# Tuning a minibinder against phosphoribosylformylglycinamidine synthase

The target is Heliomicrobium phosphoribosylformylglycinamidine synthase, or possibly one domain of it: MVKAKVIITVKTGFRDPQREALEQRLRKGGEGSNPRAASSPLFTRNGSGLPAAPAIPVVPAGLRTGRYVEFLVDTDDMEAARRQAEEFCRQRLLNEVLEAFTCEIEPLSN

The starting design is a 76-residue minibinder: SNAEFKALLMLLISSNRRQIVRNLGMLPDPYLKKFIRFYDKHHRELAKGMSKRQQRKARRIMRMARRLYRRRMAAQ

Much of the target site consists of loops. One carries F14 and R15, with V10 and P17 nearby. Another runs from L94 to L98, just beyond the helical residues R90 and Q91, and includes polar N95 and hydrophobic V97 and L98. The binder meets this surface with residues from four helices and a loop.

All structures and outcomes here are computed, and none has been measured in an experiment. Each variant is compared with the parent sequence, meaning the best design up to that point.

## The target's loops and the binder residues facing them

The first variant is M26W/L27I. The binder's M26, on helix 2, rests against the target's V10, P17 and L98 and shares a backbone hydrogen bond with R15. Next door, L27 touches the target's F14. The variant is predicted to bind far worse and has no reliable bound structure. Tryptophan may be too bulky here, though the change at 27 could also contribute.

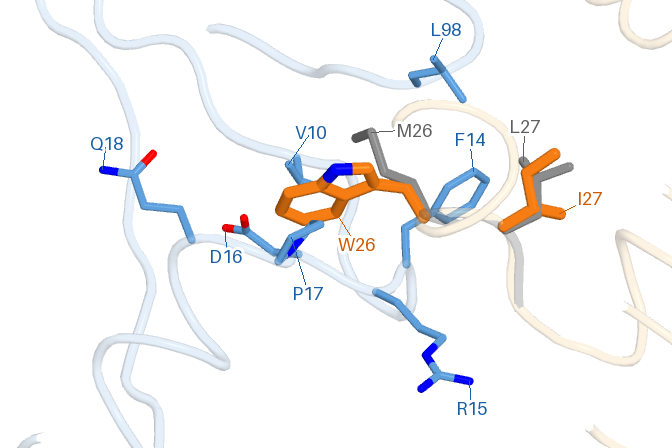
M26W/L27I overlaid on the parent's pose near target V10, F14, P17 and L98, with old side chains in gray, new ones in orange and target residues in blue. In every panel, a dashed line is a polar contact in that particular model; the text follows the consensus of the predictions, so the two can differ.

L8F/R72W replaces a helix 1 leucine that contacts the target's V97 and a helix 4 arginine that lies against the target's R15, despite their like charges. Computed binding drops sharply, and the binder can no longer be placed with confidence. Any relief from charge repulsion seems to be outweighed, perhaps by the bulk of either new ring.

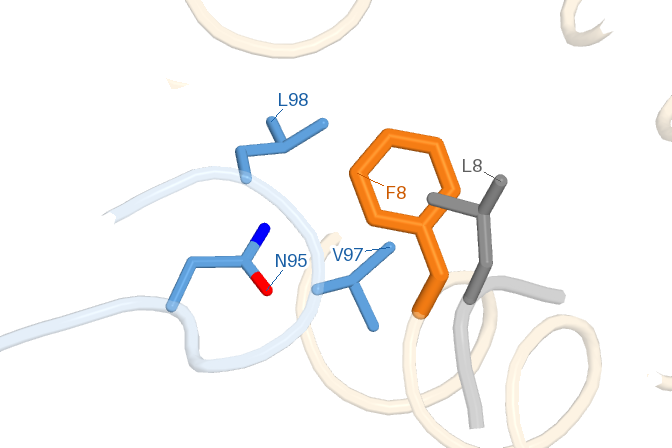
L8F beside target N95, V97 and L98.

M26K/R72G puts a charge where methionine meets the target's V10, P17 and L98, and removes the side chain facing R15. The pair is expected to reduce affinity, and no dependable pose emerges. Burying lysine among hydrophobic groups is usually costly, while glycine can weaken a helix, so either could be responsible.

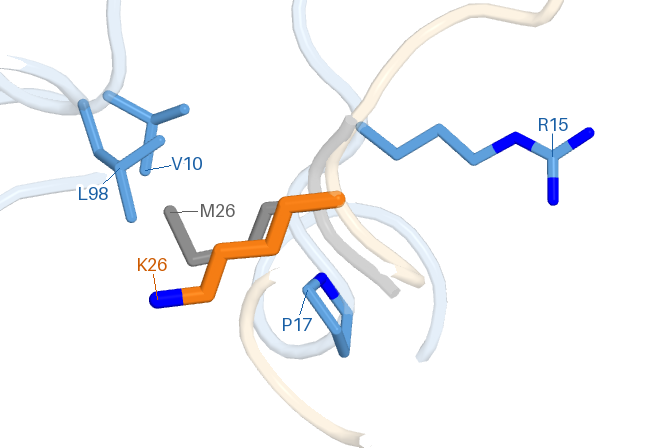
M26K among target V10, R15, P17 and L98.

## Around the target's V97 and L98

Still on the starting sequence, N23F changes a small polar residue on helix 2 that touches the target's L98. This variant is predicted to bind better and becomes the parent sequence. F23 keeps the contact, and the binder's L11 now reaches L98 too. A broad, nonpolar ring is probably a better partner for leucine than an amide is.

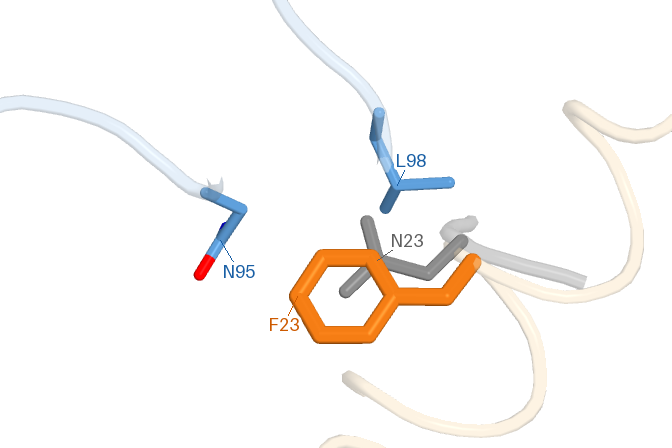
N23F next to target N95 and L98.

In L8M/Y31T, the original leucine contacts the target's V97, and the tyrosine, on helix 3, leans on the target's F14. A large loss of affinity is expected, with no convincing bound arrangement. Threonine may be too short to cover F14, but its effect cannot be separated from that of the more flexible methionine.

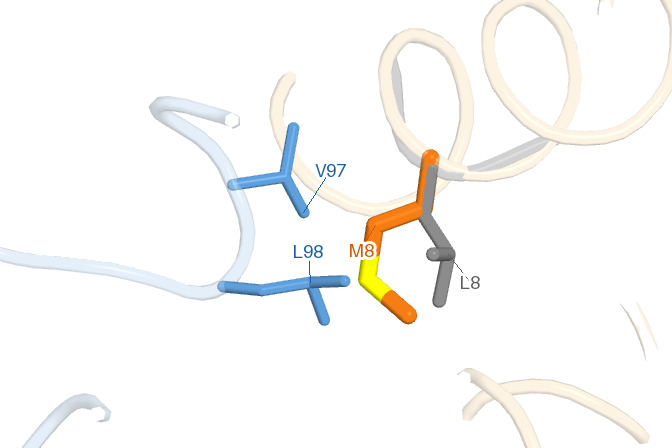
L8M superimposed on the parent's pose, with target V97 and L98.

F23Y adds a hydroxyl to the ring lying on the target's L98. Computed binding is essentially unchanged, so the parent keeps F23. Tyrosine makes the same contact, suggesting that the shared ring does the work.

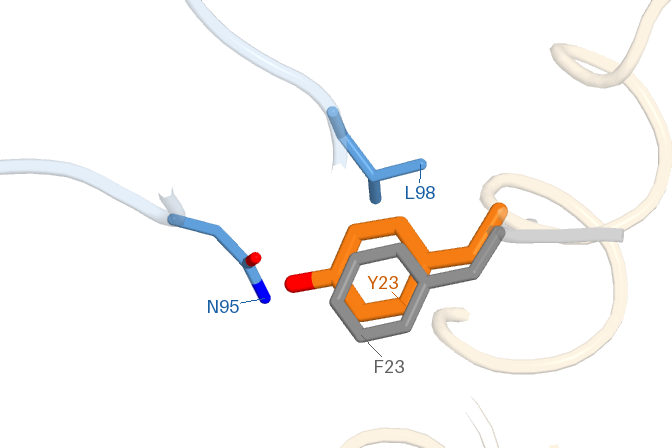
F23Y alongside target N95 and L98.

F23L/R72K trades that ring on the target's L98 for an aliphatic side chain and shortens the residue touching the target's R15. Computed binding goes down. L23 still meets L98, but K72 has no lasting partner. The binder's L11 also loses the target's N95 and L98, and its D29 loses a salt bridge to R15. Either mutation may have loosened the way the binder sits.

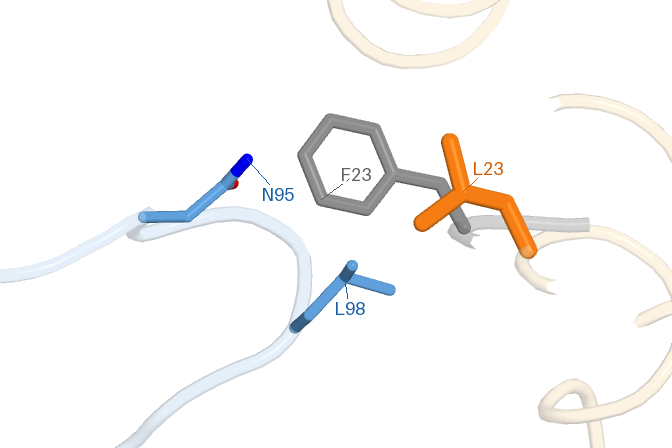
F23L with target N95 and L98.

A7K/F23Y revisits tyrosine over the target's L98 and also replaces a helix 1 alanine that only grazes the target's V97. Together they are expected to enhance affinity, and both are carried forward. Y23 stays on L98, while K7 just brushes the target's E96 and V97. Since F23Y alone was neutral, the gain appears to depend on A7K. Attraction to acidic E96 is plausible, though such faint contacts do not settle the reason.

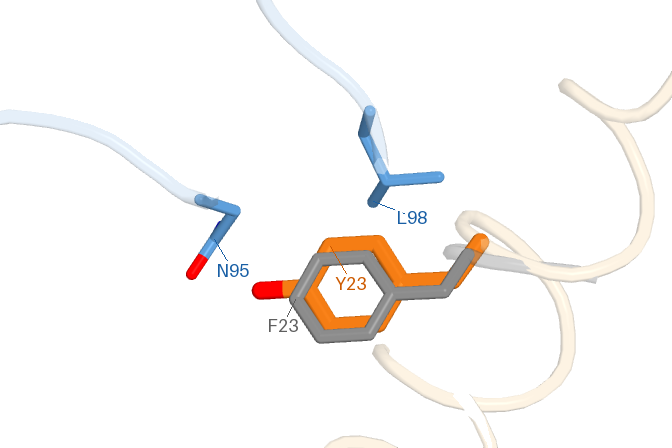
The F23Y half of the pair, near target N95 and L98.

L8W/M26W enlarges both the leucine on the target's V97 and the methionine on its V10, P17 and L98. The prediction is for much worse binding, without a trustworthy pose. Both sites are hydrophobic, but at least one probably lacks room for a rigid indole ring.

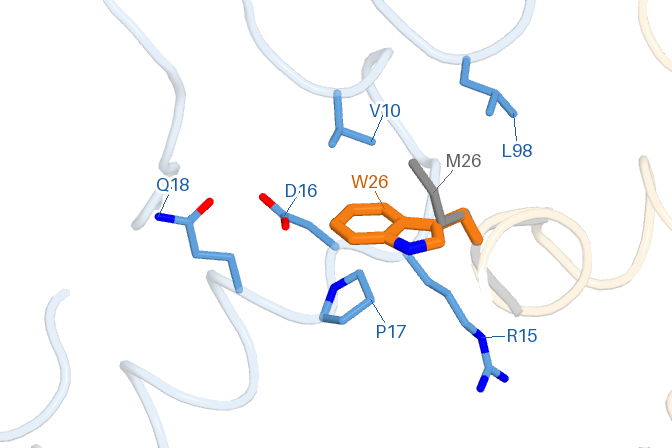
M26W placed on the parent's pose, amid target V10, R15, P17 and L98.

## Helix 3, the rim and the hydrophobic patch

K41R swaps one positive residue for another at a helix 3 position with no persistent target contact. Predicted affinity holds level, and the parent stays as it is. Arginine finds no partner either, which likely explains the indifference.

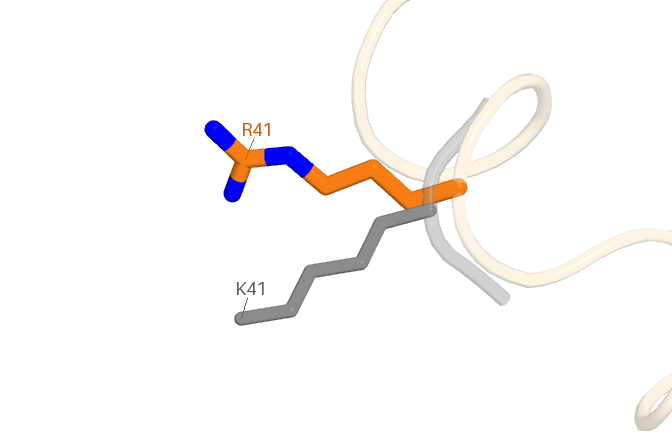
K41R, with no target residue near enough to show.

E4D shortens a helix 1 residue that forms a salt bridge with the target's K11. The variant is predicted to bind about as well and is not adopted. D4 loses the bridge and only skims the target's V97, while the binder's K7 settles against V97. The bridge may be worth little, as is common for exposed charge pairs, or the new packing may compensate.

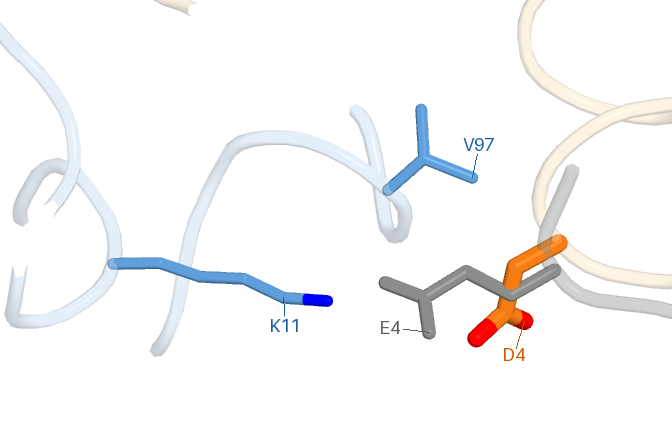
E4D near target K11 and V97.

Y23M/M26E removes the ring on the target's L98 and introduces an acid where methionine contacts the target's V10, P17 and L98. Computed binding falls steeply, leaving the pose uncertain. A carboxylate would give up water with little in return on that nonpolar patch, although losing the ring could matter as well.

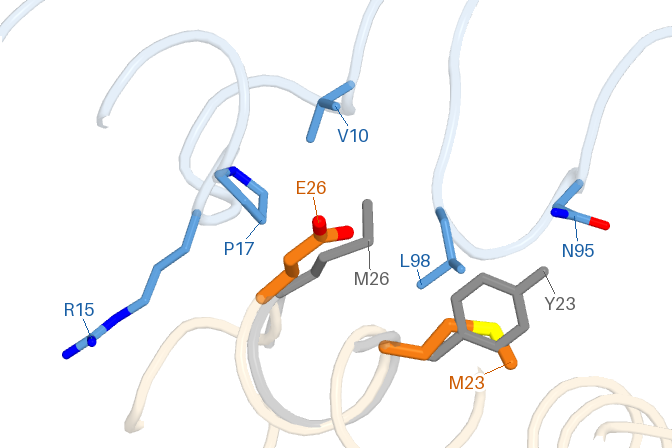
Y23M/M26E overlaid on the parent's pose, with target V10, R15, P17, N95 and L98.

Y31W offers a larger aromatic group where tyrosine touches the target's F14. Little change in affinity is expected, and Y31 is retained. Tryptophan keeps F14 and also reaches the target's V97. There seems to be room for it, but an added contact need not bring a net gain.

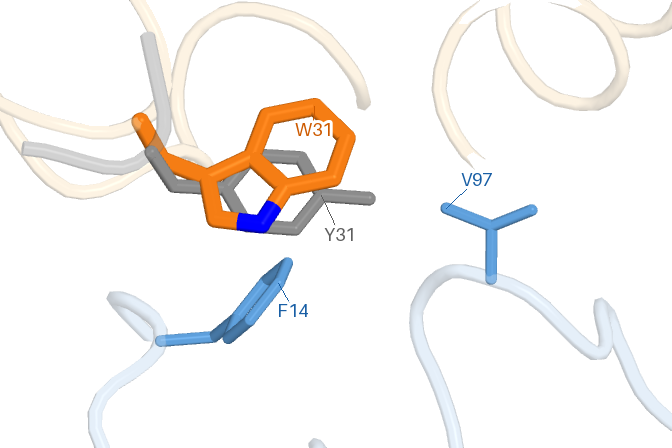
Y31W with target F14 and V97.

## The stretch around the target's N95

L11K puts a charge on helix 1, in place of a leucine that sits against the target's N95 and L98. Computed binding goes up, making this the new parent sequence. The binder's K11 still lies along N95 and now hydrogen-bonds to the backbone of the target's R90, Q91 and L94. Where a helix gives way to a loop, carbonyl oxygens are often left available, and lysine's ammonium group probably suits such a cluster.

The surrounding contacts shift too. The binder's E4 and K7 gain packing with the target's V97, and its L8 with L98. Meanwhile, binder E4 and D29 lose their salt bridges to target K11 and R15, and M26 parts from the target's P17.

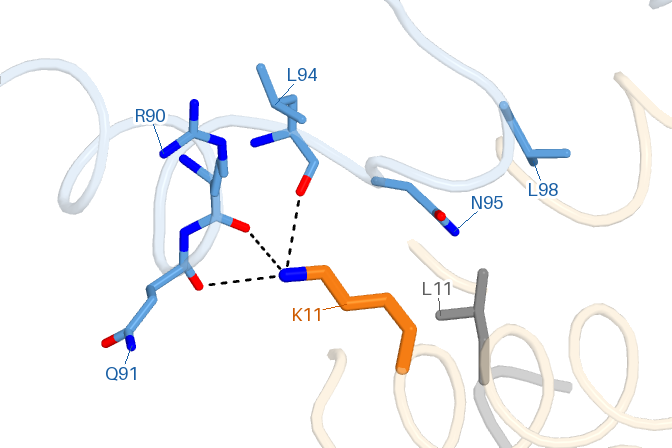
L11K beside target R90, Q91, L94, N95 and L98.

K11L/R18K restores leucine in place of the lysine bonded to that backbone, and changes a helix 2 arginine with no regular target partner. This combination is predicted to bind worse. L11 returns to the target's N95 and L98, and the salt bridges from binder E4 and D29 reappear, though binder R22 loses one with the target's E99. Leucine cannot make lysine's hydrogen bonds, a likely cause, but this variant alone cannot exclude R18K.

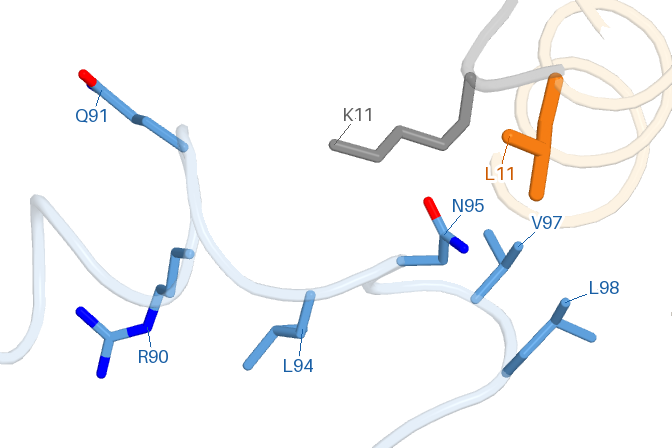
K11L facing target R90, Q91, L94, N95, V97 and L98.

## Along helix 2

Y23I replaces a tyrosine that, in the current parent, contacts the target's N95 and L98 and hydrogen-bonds to the N95 backbone. It is expected to reduce affinity greatly. Isoleucine keeps only L98, and helix 1 suffers as well: binder K7 and L8 lose packing with the target's V97 and L98, respectively, and binder K11 loses its bond to R90. Because phenylalanine and tyrosine were comparable earlier, the ring's shape may matter more than its hydroxyl.

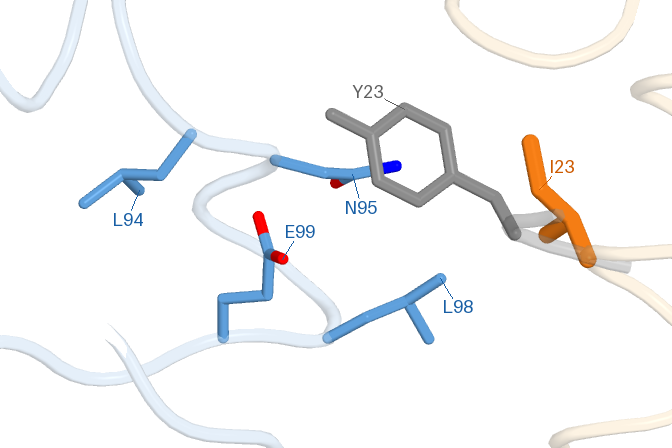
Y23I near target L94, N95, L98 and E99.

R18K now comes alone, changing the arginine that has no stable contact with the target. Computed binding stays about the same, and R18 remains. Lysine is equally unengaged, which points to K11L as the source of the loss in K11L/R18K.

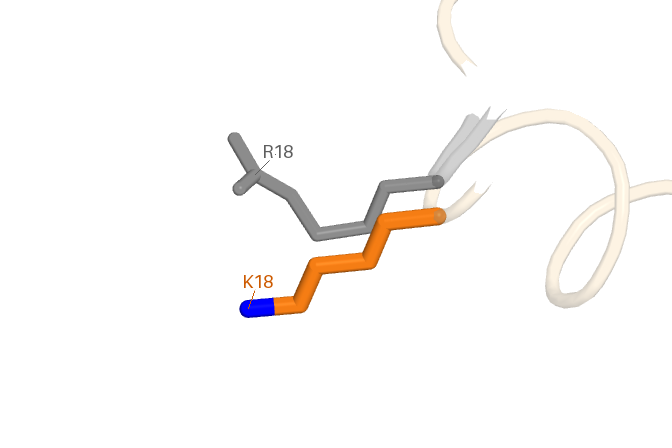
R18K, with no target residue within drawing range.

M26D substitutes a short acid for the methionine that touches the target's V10 and L98 and pairs with the R15 backbone. The variant is predicted to bind far worse, yields no credible pose and is set aside. This mutation isolates position 26. Aspartate probably both loses hydrophobic packing and brings charge to an unsuitable patch. A need for a slender, nonpolar side chain would also fit the variants containing tryptophan, lysine and glutamate.

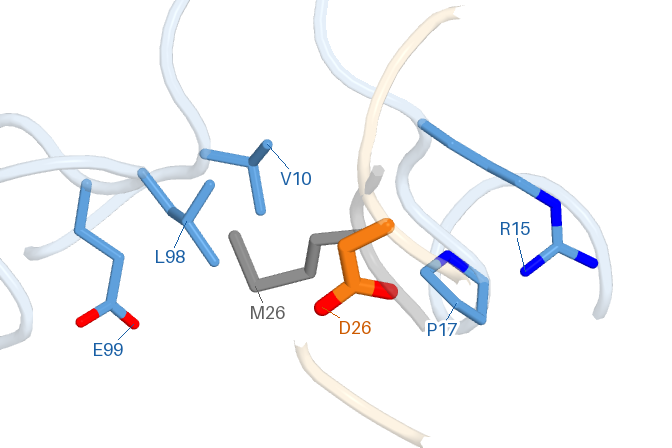
M26D among target V10, R15, P17, L98 and E99.

## The whole interface

The best design overall carries A7K/L11K/N23Y: SNAEFKKLLMKLISSNRRQIVRYLGMLPDPYLKKFIRFYDKHHRELAKGMSKRQQRKARRIMRMARRLYRRRMAAQ

It is predicted to bind far better than the starting design, with a confidently modelled interface. In this structure, binder K7 forms a salt bridge with the target's E96, supporting the attraction suggested earlier. Binder R22 pairs with the target's E99, though it also lies near positively charged R67.

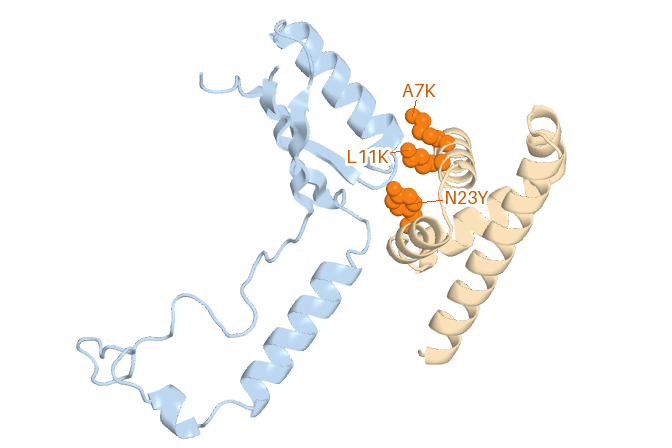
The final complex, with the target in pale blue, the binder in pale orange and the A7K/L11K/N23Y side chains as orange spheres.

The predictions favor a binder that covers the target's hydrophobic loop residues and places positive groups beside them. Position 23 is best served by an aromatic ring, phenylalanine or tyrosine, over the target's L98. Position 26 favors methionine against the target's V10 and L98, with its backbone bonded to R15. Lysine at 11 suits the backbone of the target's R90, Q91 and L94, and lysine at 7 complements E96.

The binder's L8 on the target's V97 and L98 seems worth keeping, as do its L27, P28 and aromatic residue 31 around the target's F14, although their separate contributions are unresolved. The predictions argue against aspartate at 26 and isoleucine at 23 and, less directly, against other charged or bulky residues at 26 and large rings at 8. Conservative swaps at the rim or away from the target are expected to achieve little.